The binder covers a mostly helical face of a DUF447 family protein from Gammaproteobacteria, where nonpolar side chains lie among loops and charged residues.

Target: MIHETLITTVNAQGVAHIAPMGVRIEDGHYVIQPVKPNLTLNNMLETQAAVINYCDDVRIFVGTLTGRRDWPLLPAQQVNGYFLADTLTHTELKLVHIKDDVMRPQVFCKAVHSVIHKPFLGFNRAQFSVLEAAILISRIDSLPWKQVKTELDYLRTGLDKTAGDRERQAWTWLMQAVERYRVYKSR

Starting minibinder: MSFYDEAWEALTEEEKELFEKYAEEIKKNYPGYLENISQFSGLPTKDAQGFFRLLALEQLYKENQ

In silico complex, binder last:
């Protein structure tokens, strides 16, 4: 099972980086597989630490894809790093070892501290719609417009029924990106 | 031919030059950005250009208003 998370790391100068990262738990290890080259991987090699953010604010996920990086951070307690102020749960990690690979190394970590800040309130279809639309749009270069439109129309139903302001804002950012692409193609 | 290739062919030489300028500025201002797109989409960086290209085109559109 892979959990869709946001990972925060710092470099040797204390500069923070926020990245979307799938995390699996295997035999008491937290395992990530960054695709090389990767700034999260480089930061972890420098500082031996990372922070997992189990966060439901889909604006932050979309922000990491759209160049919106100014999200409030708070200092981690036991590792050199930060956690997202809006996260539900954060887990502080120390690097244990890396199973190297030319493209997708496996980075094995142990948790040294974990805090629940807010409860999980249940699944939300609009959050699913935002994440799936972001994946779809990341592949727009290889997909016909008719397929993209059909899939976005399907995803919009979940958005329309269950979205709050954060989900609508993230969706707006994604649709603005698509519209600019269409404008240039159609000329 | 990809949707990107079609959009690129629709650009004037001046627009191509501005696009490359904006693309370089985005890379400078947002280190790790293409890597985030690659990681999230599951595509290699060379294939995960979509959001990056859309943002550069959006800046080009705004500057040409």
């Amino acid at each position: 099972m892979i959990h869709e998370t946001l990972i925060t790391t710092v470099n040797a100068q204390g500069v923070a980086h926020i990245a979307p990262m799938g995390v699996r738990i295997e035999d008491g290890h937290y395992v990530i597989q960054p695709v090389k080259p990767n700034l999260t991987l480089n930061n972890m090699l420098e500082t031996q630490a990372a922070v997992i953010n189990y966060c439901d604010d889909v604006r932050i996920f979309v922000g990491t894809l759209t160049g919106r990086r100014d999200w409030p951070l708070l200092p981690a307690q036991q590792v050199n790093g930060y956690f997202l102020a809006d996260t539900l749960t954060h887990t502080e990690l120390k690097l244990v070892h890396i199973k190297d690979d030319v493209m997708r190394p496996q980075v094995f970590c142990k948790a040294v501290h974990s805090v629940i800040h807010k409860p999980f309130l249940g699944f939300n279809r609009a959050q699913f719609s935002v994440l799936e639309a972001a994946i779809l749009i990341s592949r727009i270069d290889s997909l016909p417009w008719k397929q993209v439109k059909t899939e976005l129309d399907y995803l919009r139903t979940g958005l329309d029924k269950t979205a709050g302001d954060r989900e609508r804002q993230a969706w707006t950012w994604l649709m603005q990106a698509v519209e600019r692409y269409r404008v240039y193609k159609s000329r | 031919m990809s949707f990107y290739d079609e959009a690129w062919e629709a650009l004037t030489e001046e627009e191509k030059e501005l696009f490359e300028k904006y693309a370089e500025e985005i890379k400078k201002n947002y280190p790790g950005y293409l890597e985030n797109i690659s990681q999230f989409s599951g595509l290699p960086t060379k294939d995960a250009q979509g959001f990056f290209r859309l943002l550069a085109l959006e800046q080009l559109y705004k500057e040409n208003q």

Every structure and outcome here is computed by a model, with nothing measured in a lab. Swaps change the binder, each round starting from the running best.

Q: Glu6, in the binder's first helix, forms a salt bridge with target Lys185, and loop residue Leu11 rests on target Tyr184. What do E6Q and L11R do?

A: Computed binding goes down, and the model cannot place the binder reliably. Removing an acid and adding a base probably suits this positively charged patch poorly.

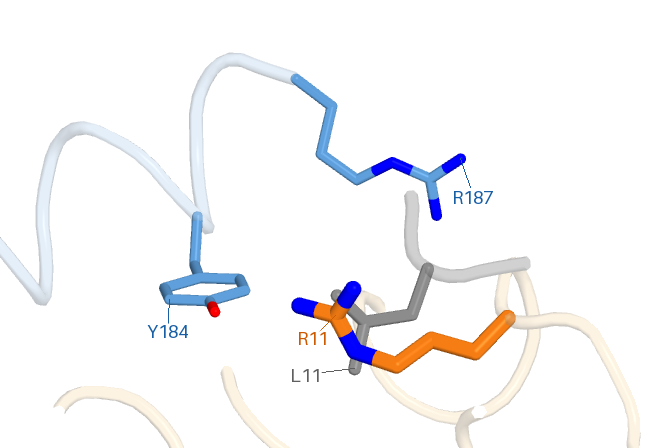
L11R near target Tyr184 and Arg187, with the old side chain gray, the new one orange and target residues blue. The close-ups each come from a single predicted structure, whose polar contacts are dashed; the text goes by what most predictions agree on, which may be fewer bonds.

Q: Phe40, in the third helix, nestles among target Pro20, Leu65, Leu131, Ala134 and Ile135, while Thr45 grazes target Pro37. What about F40M with T45V?

A: Predicted affinity is about the same, so neither is kept. Met40 retains target Pro20, Leu65 and Ile135, and Val45 settles against Pro37. A flexible nonpolar chain apparently can replace the ring.

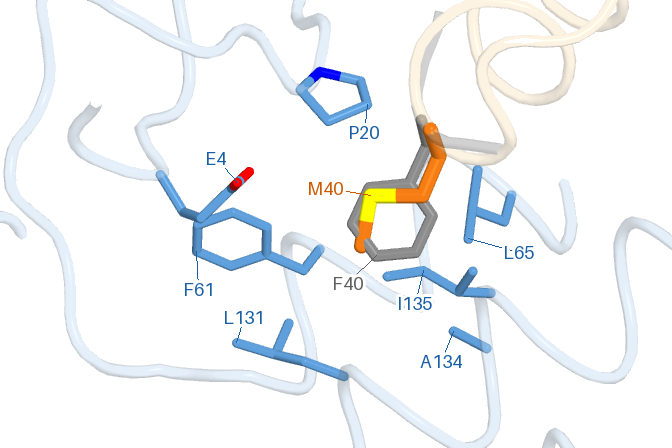
F40M amid target Pro20, Leu65 and Ile135.

Q: Ile37 touches target Leu65. Phe51, in the fourth helix, spans target Leu65, Thr66, Ala134, Ile137, Ser138 and Leu174. How do I37F and F51L fare?

A: Computed binding holds level, and the running best stays. Phe37 still meets target Leu65, while Leu51 keeps only Leu65 and Ile137. Nonpolar character may matter more here than exact shape.

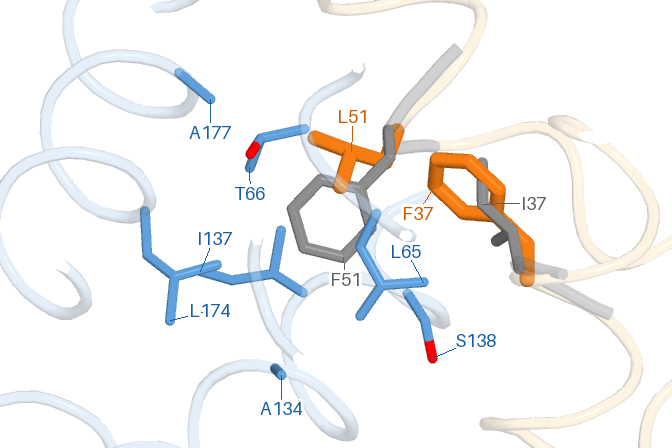
F51L and I37F around target Leu65 and Ile137.

Q: Glu15 pairs with target Arg187, Phe40 fills its pocket, Leu54 lies on target Ala177 and Tyr181, and Tyr61 on target Arg180, Val183 and Tyr184. What follows from E15D, F40K, L54A and Y61F?

A: The variant is predicted to bind far worse, with no dependable placement. Burying lysine's charge in a greasy pocket is a plausible cause, though the swaps cannot be separated.

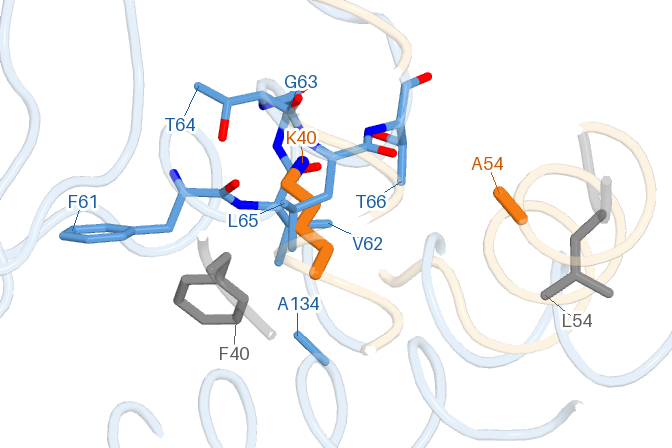
F40K and L54A, overlaid on the earlier pose, with target Leu65, Thr66 and Ala134.

Q: Tyr33, in the third helix, lies on target Leu65 and Thr66 and hydrogen-bonds to the Leu65 backbone. Suppose Y33L joins F40M in the Phe40 pocket?

A: The pair is computed to be favorable and becomes the running best. Leu33 gives up the hydrogen bond and sits against target Leu65 and Gly67, while Met40 packs as it did earlier. F40M was neutral alongside T45V, which hints that leucine fits better, without isolating it.

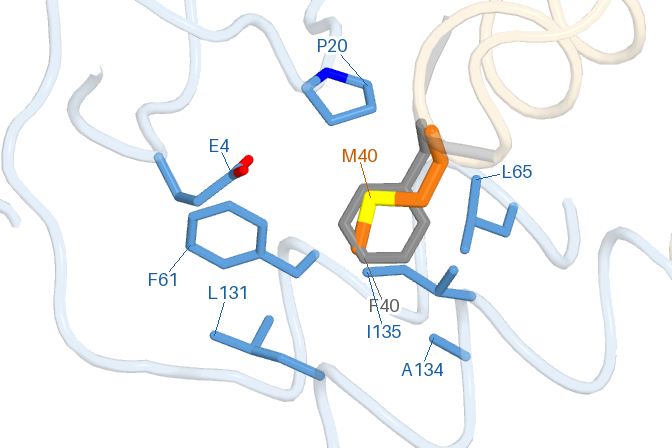
F40M with target Pro20, Leu65 and Ile135.

Q: Phe3, in the first helix, contacts target Ile140, Trp145, Val178 and Tyr181, plus the Leu143 backbone. Loop residue Tyr30 leans on target Gly67 and Arg69. What comes of F3I and Y30Q?

A: Predicted affinity is higher, and both carry forward. Ile3 keeps target Ile140, Trp145 and Tyr181 and reaches Arg182 and Lys185. Gln30 hydrogen-bonds to target Arg69 and the Gly67 backbone. Either the reshaped packing or the polar contacts could be responsible.

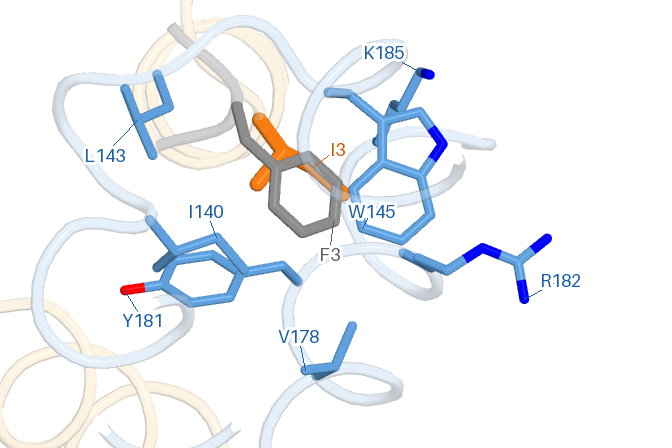
F3I among target Ile140, Trp145 and Tyr181.

Q: Tyr4 touches target Asp141 and Tyr181, Glu6 pairs with target Lys185, and Glu58 and Leu60 meet target Arg180 and Tyr184 respectively. Where do Y4T, E6D, E58D and L60I lead?

A: Computed binding is essentially unchanged, so none is adopted. Thr4 hydrogen-bonds to target Asp141, Asp6 and Asp58 form salt bridges with target Lys185 and Arg180, and Ile60 stays on Tyr184. Preserving the charges probably helps the interface tolerate shorter acids.

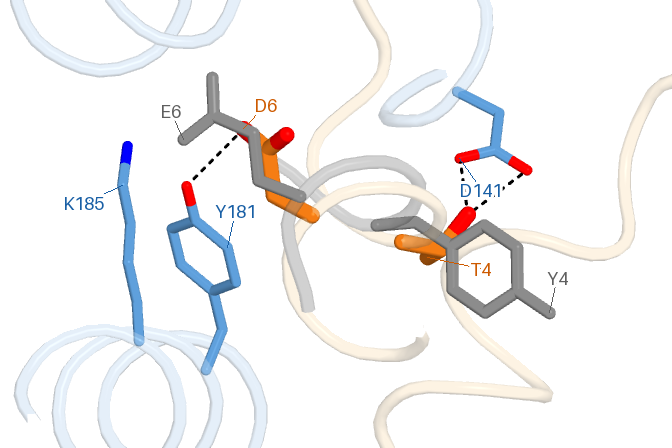
E6D and Y4T beside target Asp141, Tyr181 and Lys185.

Q: Gln30 hydrogen-bonds to target Gly67 and Arg69, and Leu54 rests on target Ala177 and Tyr181. What happens with Q30M and L54V?

A: By the model, this design is far less likely to bind, and its position is uncertain. Methionine lacks glutamine's hydrogen-bonding groups, while valine is shorter than leucine and less suited to a helix. Either could contribute.

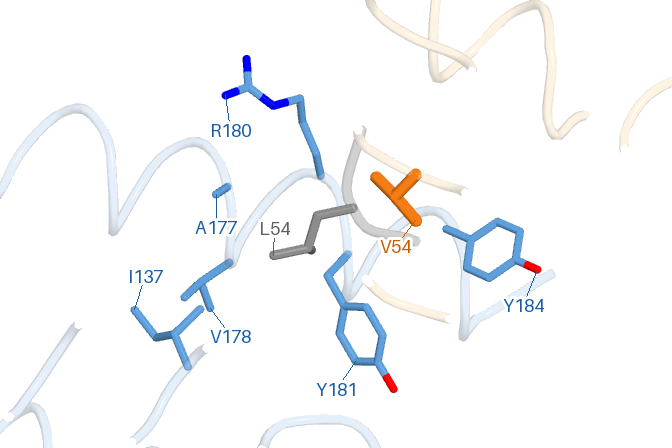
L54V near target Ala177 and Tyr181.

Q: Glu35 contacts target Pro37, Asn38 and Leu39. The backbones of Ser41 and Gly50 hydrogen-bond to target Arg139 and Ser138 respectively, and Tyr61 covers target Arg180, Val183 and Tyr184. How about E35N, S41H, G50N and Y61E?

A: Computed binding drops steeply, and no trustworthy pose emerges. Enlarging two small residues may crowd the target, and glutamate cannot reproduce a ring's broad packing.

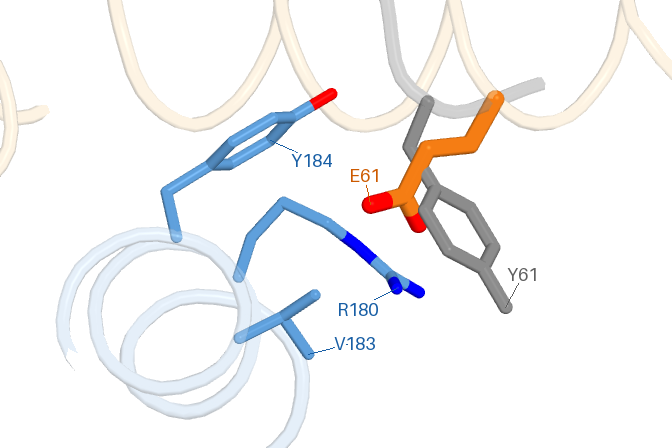
Y61E, overlaid on the earlier pose, by target Arg180, Val183 and Tyr184.

Q: Asn36, in the third helix, hydrogen-bonds to target His17 and the backbones of Ile18 and Thr64. Glu58 lies against target Arg180. What do N36D and E58K bring?

A: Predicted affinity is much lower. Asp36 keeps the bond to target His17 but loses both backbone bonds, plausibly because it lacks asparagine's hydrogen donor. Lys58 brings positive charge near target Arg68 and Arg180, where repulsion is likely.

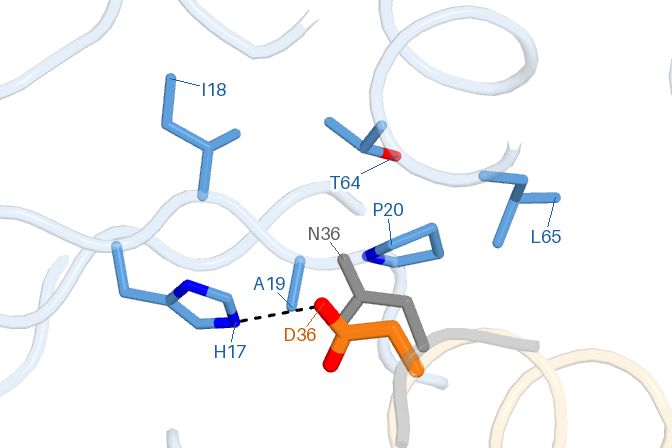
N36D with target His17, Ile18 and Thr64.

Q: Leu11 sits on target Tyr184, and Gly50, in the fourth helix, bonds backbone to backbone with target Ser138. What is the effect of L11I and G50Y?

A: Together they are computed to be strongly unfavorable. Ile11 keeps its partner, but Tyr50 contacts target Asp141 instead, and binder Ile3 loses target Tyr181. A bulky ring may disrupt the close approach that glycine permits.

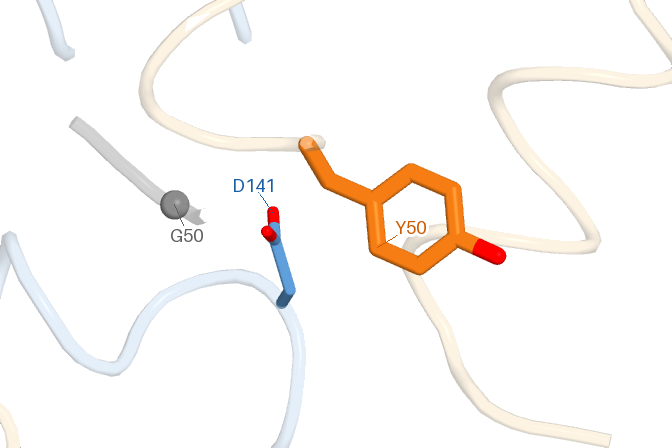
G50Y beside target Asp141, with the old binder overlaid on the new pose.

Q: Glu15, in the second helix, forms a salt bridge with target Arg187, and Gln30 bonds to target Gly67 and Arg69. What might E15D and Q30E do?

A: This design is predicted to bind worse. The shorter Asp15 loses its bridge and only brushes target Tyr184. Glu30 gains a bridge to target Arg69 but drops the Gly67 bond, and the gain apparently does not cover the losses.

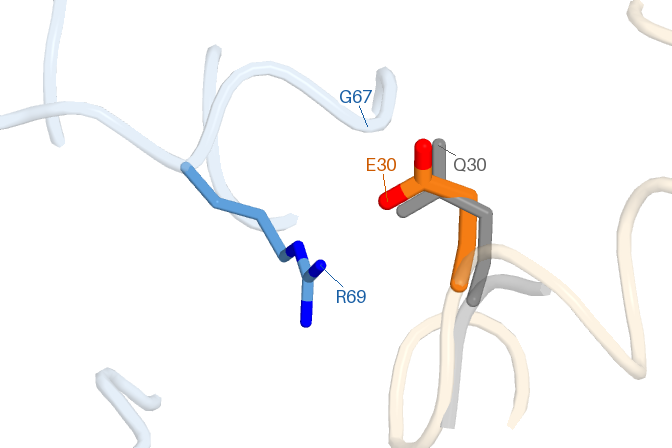
Q30E next to target Gly67 and Arg69.

Q: Met40 touches target Pro20, Leu65 and Ile135, and Gly50 hugs the backbone of target Ser138. How do M40L and G50A compare?

A: Computed binding goes down. Leu40 trades target Pro20 for Phe61 and Ala134, while Ala50 presses on target Ser138 and its backbone bond shifts to Tyr181. Even a methyl group may crowd this spot, though leucine's branching could also matter.

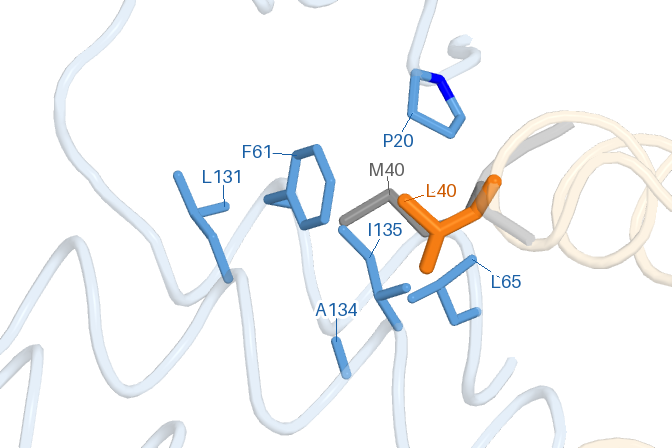
M40L among target Pro20, Phe61, Leu65, Ala134 and Ile135.

Q: Ser2 bonds to the backbone of target Asp141, Asn29's backbone bonds to target Arg69, and Ala48 skims target Ser138 and Asp141. Gln39 hydrogen-bonds to target Asn38 and the Gln33 and Val35 backbones. What of S2N, N29W, Q39L and A48L?

A: The variant is predicted to bind much worse, and the model finds no convincing arrangement. Leucine cannot supply Gln39's side-chain hydrogen bonds, a likely cost, but added bulk elsewhere may share the blame.

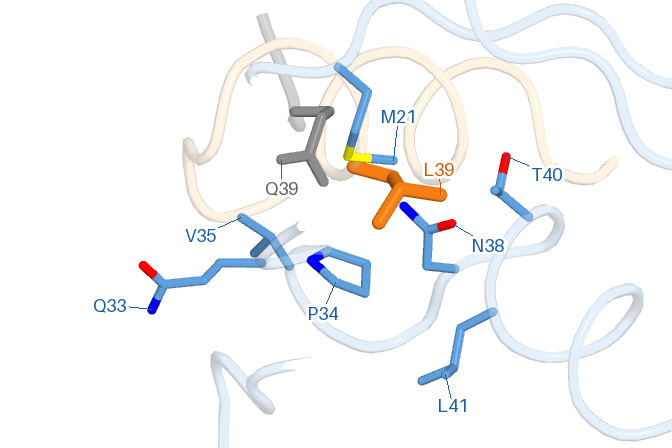
Q39L, overlaid on the earlier pose, near target Gln33, Val35 and Asn38.

Q: Ser2 contacts target Asp141, Ala10's backbone bonds to target Arg187, Phe19 has no steady partner, and Gln30 bonds to target Gly67 and Arg69. What results from S2K, A10N, F19V and Q30Y?

A: Predicted affinity is higher, and all are kept. Lys2 maintains the contact with target Asp141, perhaps helped by opposite charge, and Asn10 hydrogen-bonds to the backbones of target Tyr184 and Lys185. Val19 stays off the interface. The restored Tyr30 packs on target Gly67 and Arg69, so glutamine's bonds seem dispensable, though no single swap earns the credit.

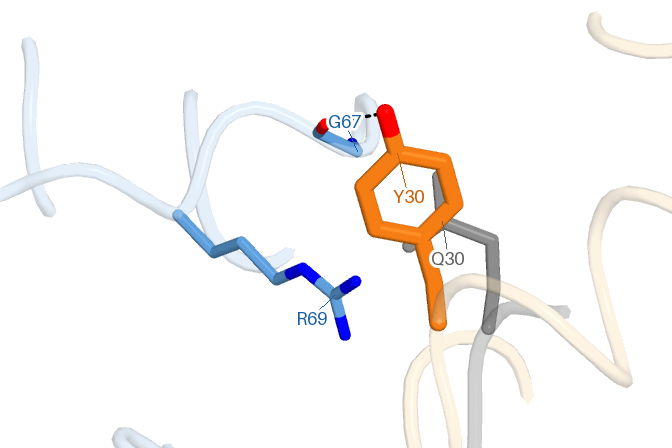
Q30Y against target Gly67 and Arg69.

That design is the overall best. It carries S2K, F3I, A10N, F19V, Y33L and F40M and is predicted to bind far better than the start, with a confidently modelled interface.

Final minibinder: MKIYDEAWENLTEEEKELVEKYAEEIKKNYPGLLENISQMSGLPTKDAQGFFRLLALEQLYKENQ

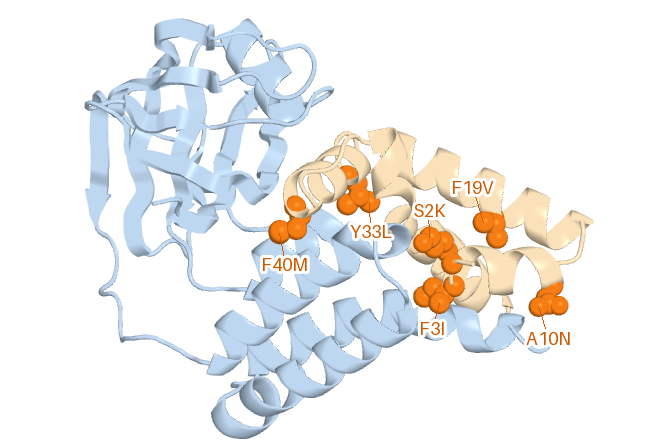
The whole final complex, with the target pale blue, the binder pale orange and side chains that differ from the start as orange spheres.

What does this target want? Judging from swaps made in combination, the predictions favor nonpolar side chains at binder positions 33, 37, 40 and 51 around target Leu65, with methionine or phenylalanine at 40. They favor binder Ile3, Leu11, Leu54 and Tyr61 along the target surface from Ile140 to Tyr184. The amides of binder Asn36 and Gln39 supply hydrogen bonds to the target's backbone, as does Asn10, while position 30 accepts tyrosine or glutamine. Acids at binder positions 6, 15 and 58 suit target Lys185, Arg187 and Arg180, with glutamate's reach preferred at 15.

The predictions argue against burying a charge at binder position 40, placing positive charges at 11 or 58, shortening Leu54, replacing the amides at 36 and 39, or adding a side chain to Gly50.